The target is small ribosomal subunit protein bS16 from Chitinophagaceae.

Target sequence: MPVKIRLQRHGSKKRPFYFIVVADARSPRDGKFIQKLGTYNPLTVPATIQLDRQKALDWLHKGAQPTDTVRRILSYKGVLYLKHLLRGVKLGLFDEATAMEKFQKWHAEHEVQVKKRQETNARERRPRRGGAGAPPVRPRRGE

Starting binder sequence: EEEEEIEELKEEIFEKILKALGIDDEESAEAINVWAFIEEIVEDMKEKGGDVFDSDEMRKSVKERLEEEDGDYEEFLEIFLEII

This is the structural model for those sequences.
């Protein structure tokens, strides 16, 4: 049966944290996996995704099937674009140095867009409205 | 064929939540968060033998996942429950 690239849930019920893993499709979702490719933390703003692009590429070339969520992650981190560029090298359209230049250009533009989104989120995120002299935020038990 | 209907349902919910949250880039990190949550709810229901197309069952699953809410989770929960 095929090998999948999928998310494995860690963390607590209300504070999810994910490993991005390669696993046999028959393995339980939160059980044994073949290799960890990275992590995905949805609770940061923006979400933090750490991914070993080369290992992900190697598994994609071996025919591993990403879930739709993982596919979106691979697209966001540029793995799918890098795969496309490396196919161009294999077909003789350009050399590896040129492919890496194209990827670095994409990556630089991607990082600019990520930083703009971070700044936009920070500006648009407003303190909870309490008005002038806002009512105090009630402390939680154990503070 | 049932899997295709489930996929269409997930996409419909995804689009509605993105619109409600003001997320205009479905490839963004924020959109990935939304999709991951939808997939988690659907997969949990399928593993328990639940009816993904029954909105009362889906509401129960969402509520069980998000029992107590701090600000951002509470708003997301309200949007999700309103859509389904």
């Amino acid at each position: 049966m095929p090998v999948k690239i999928r998310l494995q849930r860690h963390g607590s019920k209300k504070r999810p944290f994910y490993f991005i893993v390669v696993a046999d499709a028959r393995s339980p979702r939160d059980g044994k996996f073949i290799q960890k490719l990275g992590t995905y933390n949805p609770l940061t703003v923006p979400a933090t995704i750490q991914l070993d692009r080369q290992k992900a590429l190697d598994w994609l070339h071996k025919g591993a099937q990403p879930t739709d969520t993982v596919r979106r992650i691979l697209s966001y981190k540029g793995v799918l674009y890098l795969k496309h560029l490396l196919r161009g090298v294999k077909l003789g359209l350009f050399d590896e140095a040129t492919a890496m230049e194209k990827f670095q250009k994409w990556h630089a533009e991607h990082e600019v867009q990520v930083k703009k989104r971070q700044e936009t989120n920070a500006r648009e995120r407003r303190p909870r409205r309490g008005g002038a002299g806002a009512p105090p935020v009630r402390p939680r038990r154990g503070e | 064929e049932e899997e295709e209907e489930i996929e269409e349902l997930k996409e419909e919910i995804f689009e509605k939540i993105l619109k409600a949250l003001g997320i205009d880039d479905e490839e963004s990190a924020e959109a990935i968060n939304v999709w991951a949550f939808i997939e988690e709810i659907v997969e949990d229901m399928k593993e328990k033998g639940g009816d993904v197309f029954d909105s009362d069952e889906m509401r129960k699953s969402v509520k069980e996942r998000l029992e107590e809410e701090d600000g951002d989770y509470e708003e997301f929960l309200e949007i999700f429950l309103e859509i389904i």

All structures and binding outcomes here are predictions from modeled interfaces, and none was measured.

Trial 1 made the edit Glu40Gln in the binder's second helix, where the glutamate formed a salt bridge with target Arg9 and a hydrogen bond with target Tyr18. Predicted affinity was higher, and the variant became the baseline. The binder shifted, with Gln40 resting against Tyr18 and hydrogen bonding to target Arg29. A neutral amide may be cheaper to bury beside an aromatic ring than a carboxylate.

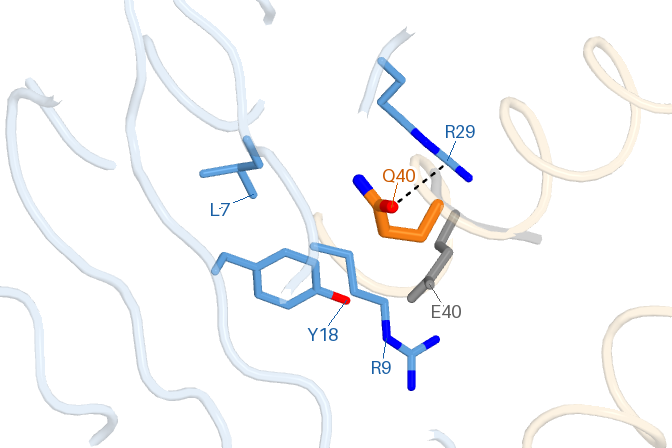
Glu40Gln near target Arg9, Tyr18 and Arg29, with the old side chain gray, the new one orange and target residues blue. Only one of the repeated predictions is pictured each time, with dashes for its possible hydrogen bonds; the description keeps to bonds found in a majority of the models.

Trial 2 combined Asp72Tyr + Phe76Ser in a loop after the binder's third helix. Asp72 only grazed target Arg129, and Phe76 had no lasting contact. Predicted affinity was about the same, so the baseline stayed. In a shifted pose, Tyr72 lay against target Pro42, Leu43 and Val45 and hydrogen bonded to the nearby backbone. Binder Glu69 lost its contact with target Lys14, so gains and losses may have cancelled.

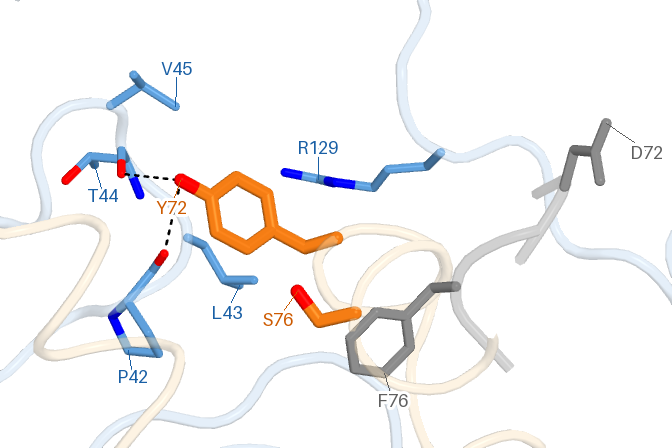
Asp72Tyr + Phe76Ser with target Pro42, Leu43, Thr44 and Val45, the old binder laid onto the new pose.

Trial 3 tested Glu39Gln + Glu43Gln + Glu47Asp along the second helix. Glu39 hydrogen bonded to target Thr69, Glu43 leaned on target Arg29, and Glu47 formed a salt bridge with that arginine. Predicted affinity was far lower, and the edits were dropped. No reliable binding pose emerged. Removing or shortening acids that face a basic target plausibly cost attraction, though no single edit can be blamed.

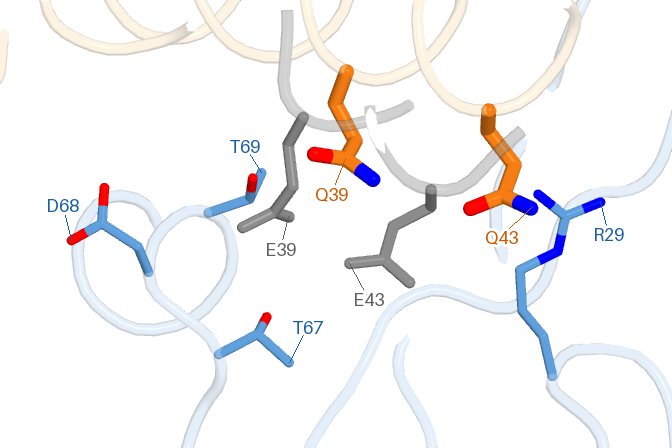
Glu39Gln and Glu43Gln with target Arg29, Thr67, Asp68 and Thr69.

Trial 4 was Asn33Ile, also in the second helix. The asparagine hydrogen bonded to target Tyr40 and to the backbone of target Pro42, against which it also rested. This edit gave much lower predicted affinity and was discarded. The complex could not be modeled with confidence, so the cause is uncertain, but a branched, nonpolar side chain may fit poorly here.

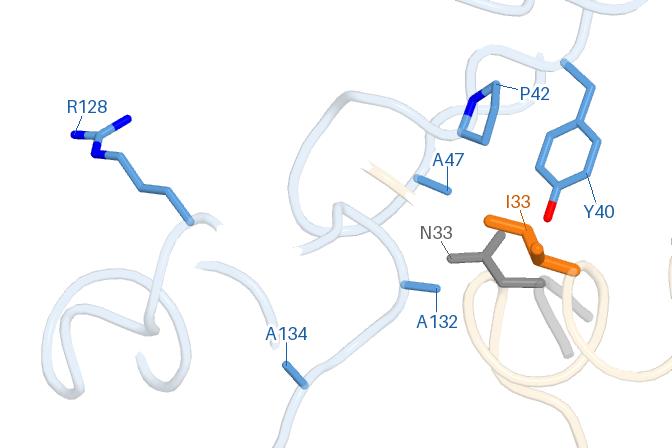
Asn33Ile near target Tyr40 and Pro42.

Trial 5 paired Glu39Asp + Glu47Arg, replacing the partners of target Thr69 and Arg29, respectively. Predicted affinity fell far below the baseline, which was retained. Again there was no dependable pose. Aspartate may be too short to reach the threonine, and the new arginine would put positive charge beside Arg29. Either could have contributed.

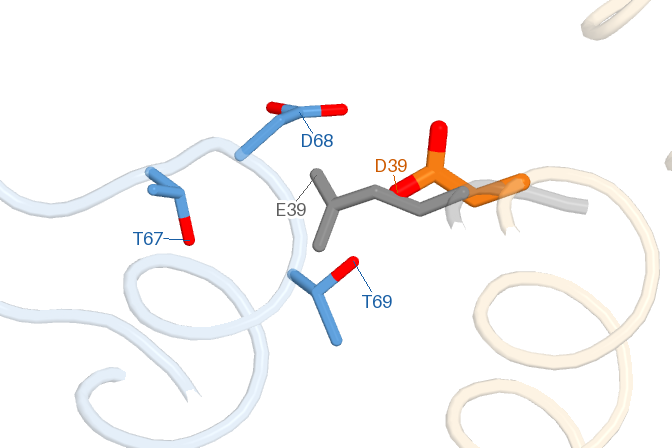
Glu39Asp beside target Thr67, Asp68 and Thr69.

Trial 6 introduced Trp35Ser in the second helix. The tryptophan lay across target Asp68, Thr69 and Arg72 and hydrogen bonded to Thr69. The variant had higher predicted affinity and became the baseline. Ser35 stayed against Thr69, bonding through both side chain and backbone. As the binder moved, its Glu11 and Glu27 gained salt bridges with target Arg72 and Arg71, respectively, while its Asn33 left target Pro42. The bulky ring had probably kept the binder from settling against this target helix.

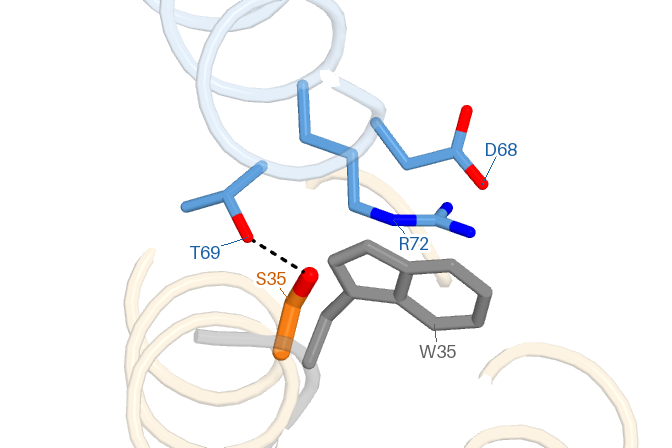
Trp35Ser with target Asp68, Thr69 and Arg72.

Trial 7 tested Asn33Lys, at a residue whose remaining contact was the hydrogen bond to target Tyr40. There was little change in predicted affinity, and the edit was not kept. Lys33 only brushed target Tyr40 and Pro42, while a shift brought binder Ala36 and Glu39 into new hydrogen bonds with target Thr69. The asparagine's bond was thus dispensable in this setting. A flexible polar chain may be easier to accommodate than isoleucine, although the two were tried on different baselines.

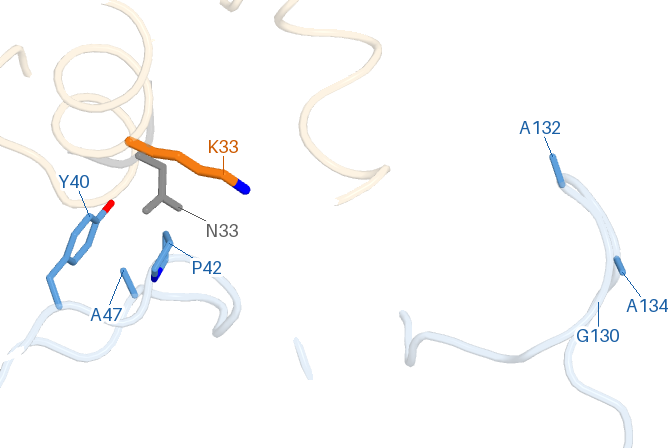
Asn33Lys near target Tyr40 and Pro42.

Trial 8 joined Ala36Met + Asp72Leu. Ala36, in the second helix, touched target Tyr40, while Asp72 had no stable partner. Predicted affinity rose, and both edits were carried forward. In a shifted pose, Met36 reached target Leu7, Tyr18, Tyr40 and Pro42, and its backbone bonded to target Thr69. Leu72 made only glancing contacts, and binder Glu69 gained a salt bridge with target Arg9. Filling a hydrophobic patch that alanine could not span is a likely explanation, but methionine was not tested alone.

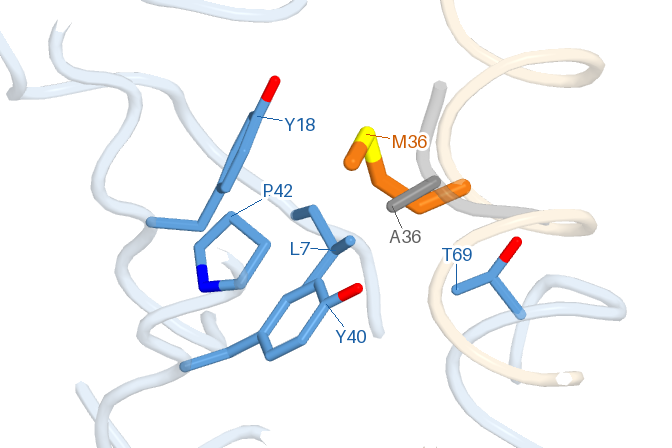
Ala36Met among target Leu7, Tyr18, Tyr40, Pro42 and Thr69.

Trial 9 made Glu68Val in the third helix, where the glutamate lightly touched target Lys13 and Lys14. Predicted affinity was lower, so the baseline held. Val68 settled against Lys13, and binder Glu39 no longer rested on target Thr67. The loss may reflect that small disturbance, though the contacts give no clear explanation.

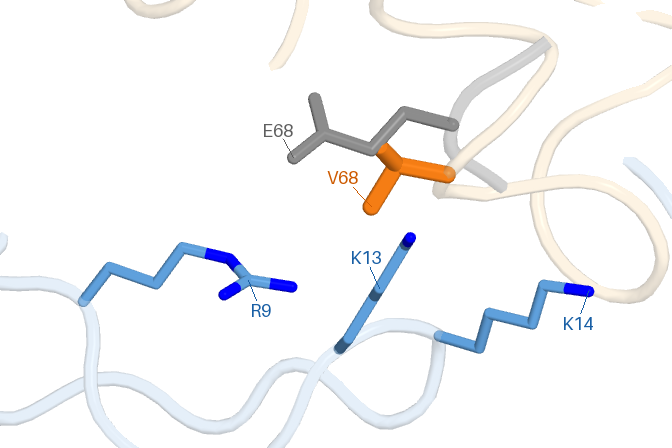
Glu68Val near target Arg9, Lys13 and Lys14.

Trial 10 combined Glu39Ser + Gln40Phe + Glu68Trp. Glu39 hydrogen bonded to target Thr67 and Thr69, Gln40 touched target Tyr18 and bonded to target Arg29, and Glu68 skimmed the target lysines. The combination was set aside, with far lower predicted affinity. Ser39 hardly reached Thr69. Phe40 contacted target Leu7, Arg9, Tyr18 and Arg29, and Trp68 lay on target Arg9 and Lys13, but binder Glu47 lost its salt bridge to Arg29 as binder Glu43 gained one. The added aromatic packing apparently could not replace the lost hydrogen bonds.

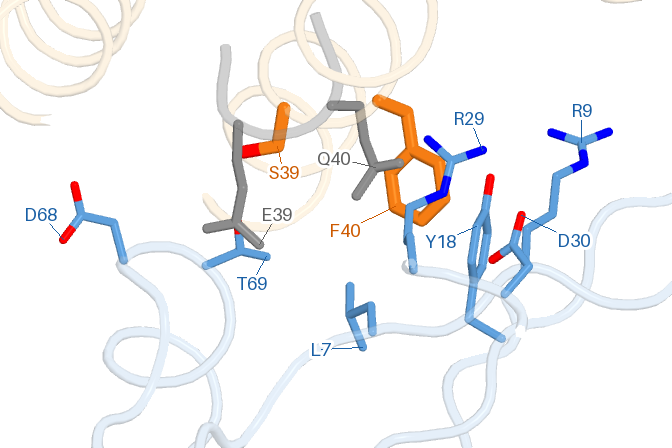
Gln40Phe and Glu39Ser with target Leu7, Arg9, Tyr18, Arg29 and Thr69.

Trial 11 brought together Glu11Asp + Asn33Lys + Glu68Lys. Glu11, in the first helix, formed a salt bridge with target Arg72 but sat near the like charge of target Asp68. Asn33 bonded to target Tyr40, and Glu68 grazed target Lys13 and Lys14. Predicted affinity was higher, making this the new baseline. Asp11 lost the salt bridge, and Lys33 made little contact. The backbone of Lys68 hydrogen bonded to target Arg9 and to the backbone of Lys14, while binder Arg65 and Glu69 gained bonds to target Tyr18. Better seating of the third helix may have outweighed repulsion between Lys68 and Arg9, though the edit responsible is unknown.

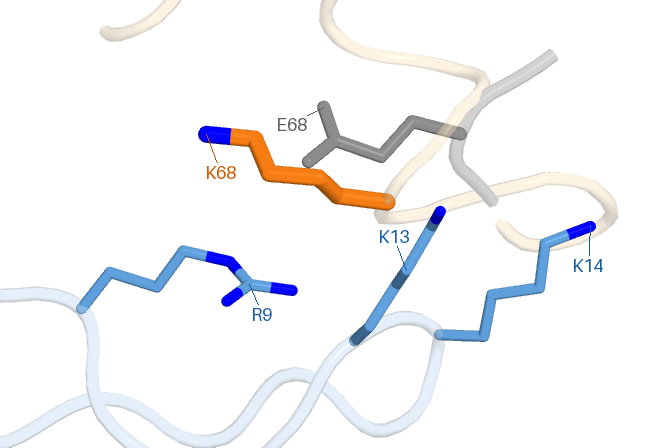
Glu68Lys with target Arg9, Lys13 and Lys14, the old binder laid onto the new pose.

Trial 12 was Asp11Asn, at an aspartate still close to target Asp68. Predicted affinity was essentially unchanged, and the baseline remained. Asn11 removed the pairing of like charges and scarcely touched Asp68, which suggests that this repulsion had cost little.

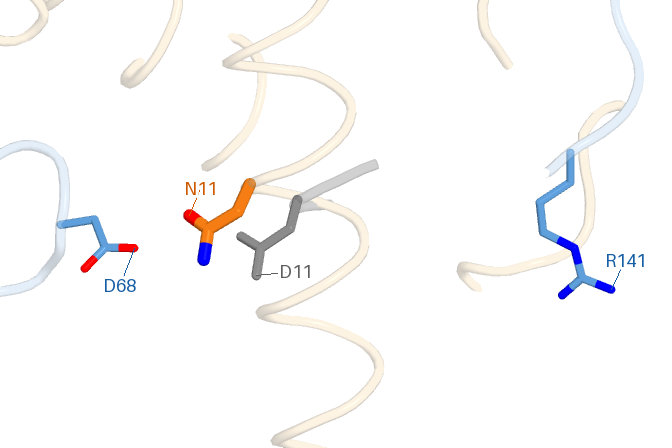
Asp11Asn near target Asp68 and Arg141.

Trial 13 tested Glu8His + Glu15Asp + Glu39Arg. Glu8 and Glu15, in the first helix, had no persistent contacts, whereas Glu39 bonded to target Thr67 and Thr69, including the latter's backbone. Much lower predicted affinity ruled the variant out. It had no trustworthy pose. Glu39Arg is the natural suspect, since an arginine side chain cannot accept hydrogen bonds as a carboxylate does, but the other edits may have contributed.

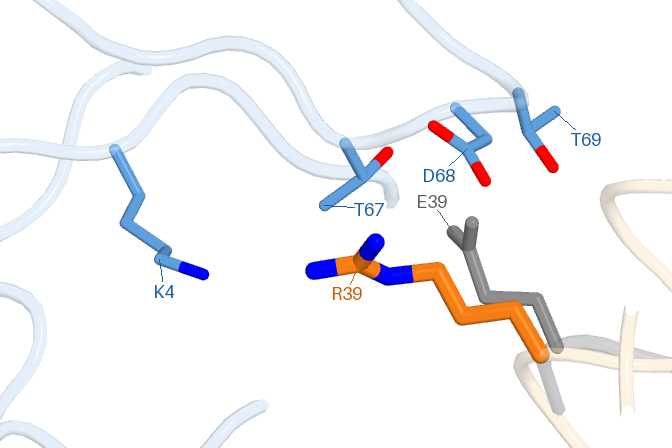
Glu39Arg with target Thr67, Asp68 and Thr69, the variant laid onto the earlier design's pose.

Trial 14 made Met58Phe, at a third-helix position with no regular target contact. Predicted affinity came out lower, and methionine was retained. Phe58 also stayed clear of the target. Elsewhere, binder Glu27 lost its packing against target Arg72, and binder Asp70 met target Lys14. The effect was presumably indirect, perhaps through the binder's internal packing.

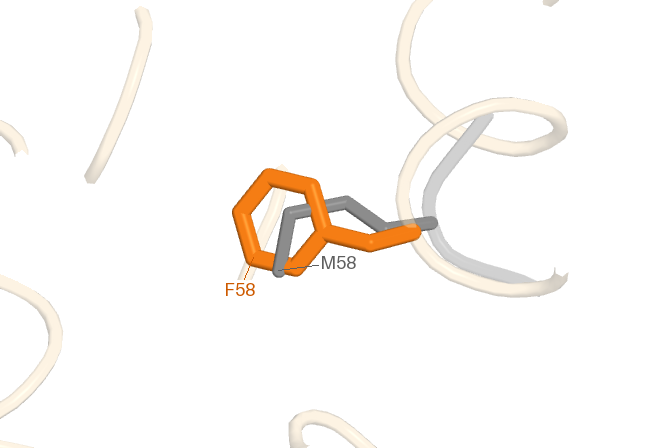
Met58Phe, the old binder laid onto the new pose, with no target residue close enough to draw.

Trial 15 combined Gly50Leu + Ser61Ile + Lys68Val. Gly50, in a loop, and Ser61, in the third helix, made no lasting contacts, while Lys68 bonded through its backbone to target Arg9 and Lys14. Predicted affinity stayed about level, and the edits were not adopted. Leu50 and Ile61 remained off the target. Val68 preserved the backbone bonds and lay against target Arg9 and Lys13. Backbone placement therefore seemed to matter more than lysine's charge, and the earlier cost of valine may have depended on its context.

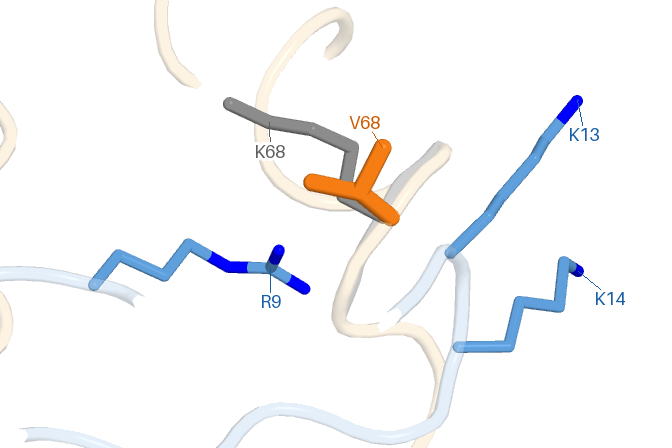
Lys68Val with target Arg9, Lys13 and Lys14.

Trial 16 paired Glu1Gly + Glu69Tyr. The terminal Glu1 had no steady partner. Glu69, in the third helix, formed a salt bridge with target Arg9, rested on target Pro16 and hydrogen bonded to target Tyr18. Predicted affinity was far lower, leaving the baseline in place. Tyr69 still reached those residues but could not form a salt bridge. The pose moved, breaking the bonds from binder Arg65 to Tyr18 and from binder Lys68 to target Lys14. Lost charge and added bulk probably unsettled this helix.

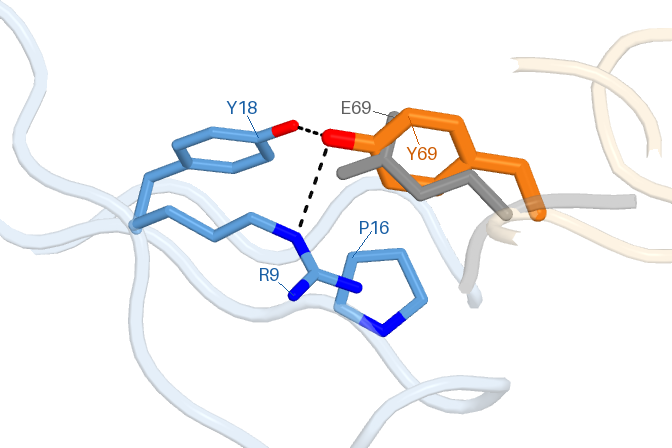
Glu69Tyr with target Arg9, Pro16 and Tyr18.

Trial 17 tested Glu27Tyr + Glu43Asp. Glu27, in the loop before the second helix, formed a salt bridge with target Arg71, touched target Arg72 and bonded to target Ser75. Glu43 rested on target Arg29. No appreciable difference in predicted affinity followed, so the baseline stood. Tyr27 lay against Arg72 and Ser75, and Asp43 still met Arg29. Ring packing may have made up for the lost polar bonds.

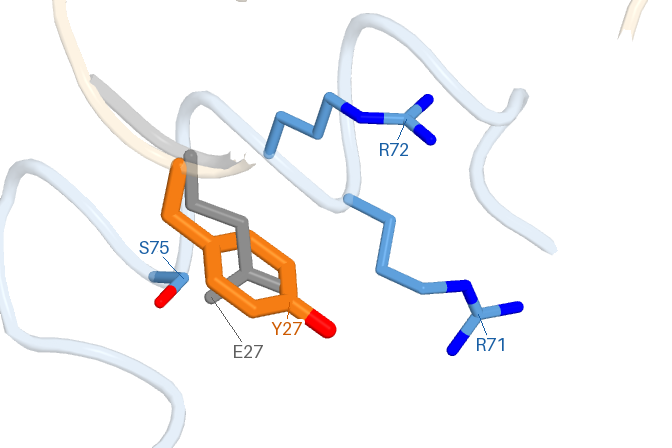
Glu27Tyr with target Arg71, Arg72 and Ser75.

Trial 18 joined Ala29Leu + Glu69Tyr. Ala29, early in the second helix, sat against target Tyr76, and Glu69 engaged target Arg9, Pro16 and Tyr18. Predicted affinity dropped steeply, and neither edit was kept. Leu29 additionally reached target Pro46 and Ile49, but Tyr69 retained only packing against Arg9. In the shifted pose, binder Gln40 lost its backbone bond to target Arg29. The leucine's own effect could not be separated from the tyrosine's.

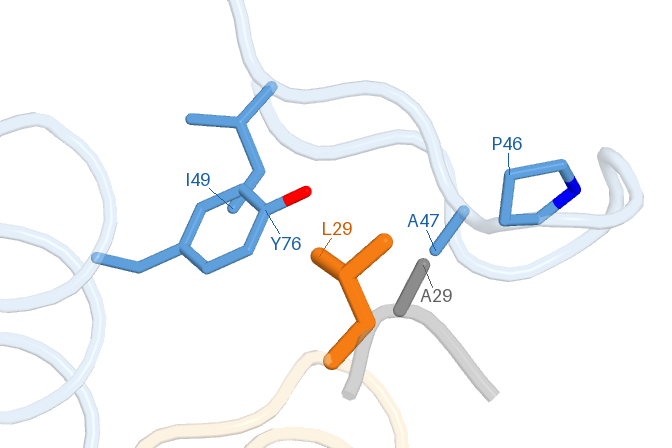
Ala29Leu with target Pro46, Ile49 and Tyr76.

Trial 19 combined Glu27Tyr + Glu69Tyr, replacing the salt-bridge partners of target Arg71 and Arg9, respectively. Predicted affinity was lower, and the baseline was kept. Tyr27 again lay on target Arg72 and Ser75, while Tyr69 only skimmed its neighbors and binder Lys68 lost its backbone bond to target Lys14. Because Glu27Tyr had been tolerated in trial 17, Glu69Tyr was the likelier cause.

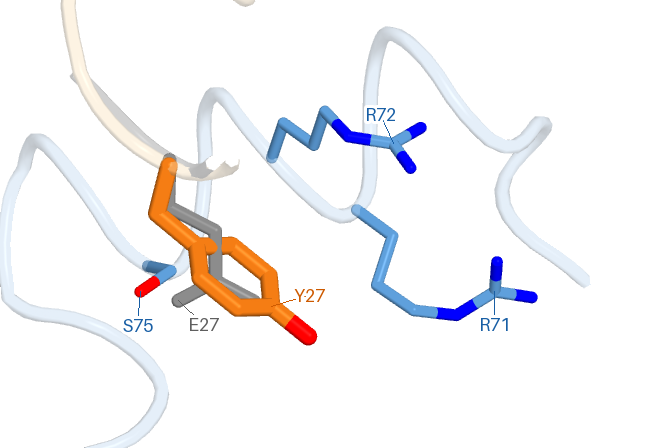
Glu27Tyr beside target Arg71, Arg72 and Ser75.

The best design overall came from trial 11 and carried Glu11Asp + Asn33Lys + Trp35Ser + Ala36Met + Glu40Gln + Glu68Lys + Asp72Leu. Its interface was modeled with confidence, and its predicted affinity was far higher than that of the starting binder.

Final binder sequence: EEEEEIEELKDEIFEKILKALGIDDEESAEAIKVSMFIEQIVEDMKEKGGDVFDSDEMRKSVKERLEKEDGLYEEFLEIFLEII

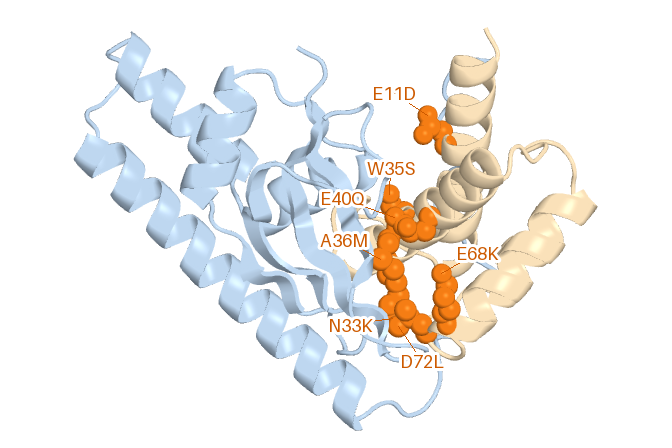
The final complex, with the target pale blue, the binder pale orange and side chains that differ from the start as orange spheres.

The predictions favored a binder whose second helix carried a hydrophobic center with polar bonds around it. At that center, binder Ile32, never varied, lay against target Tyr40, Arg72, Ile73 and Tyr76, and binder Met36 covered target Leu7, Tyr18 and Tyr40. Single edits supported a small serine over tryptophan at binder position 35, facing target Thr69, and glutamine over glutamate at binder position 40, between target Tyr18 and Arg29.

Around the center, the predictions favored acids with specific partners: binder Glu39 at target Thr67 and Thr69, binder Asp44 and Glu47 at target Arg29, and binder Glu69 at target Arg9 and Tyr18. Every variant replacing Glu39, Glu47 or Glu69 had lower predicted affinity, although each also carried other edits. Binder positions 11 and 27 appeared more permissive, position 33 accepted asparagine or lysine, and position 68 seemed to contribute mainly through its backbone. The changes to avoid were isoleucine at binder position 33, phenylalanine at 58, tyrosine at 69 and, more generally, bulk that added packing at the expense of the hydrogen bonds and salt bridges around the center.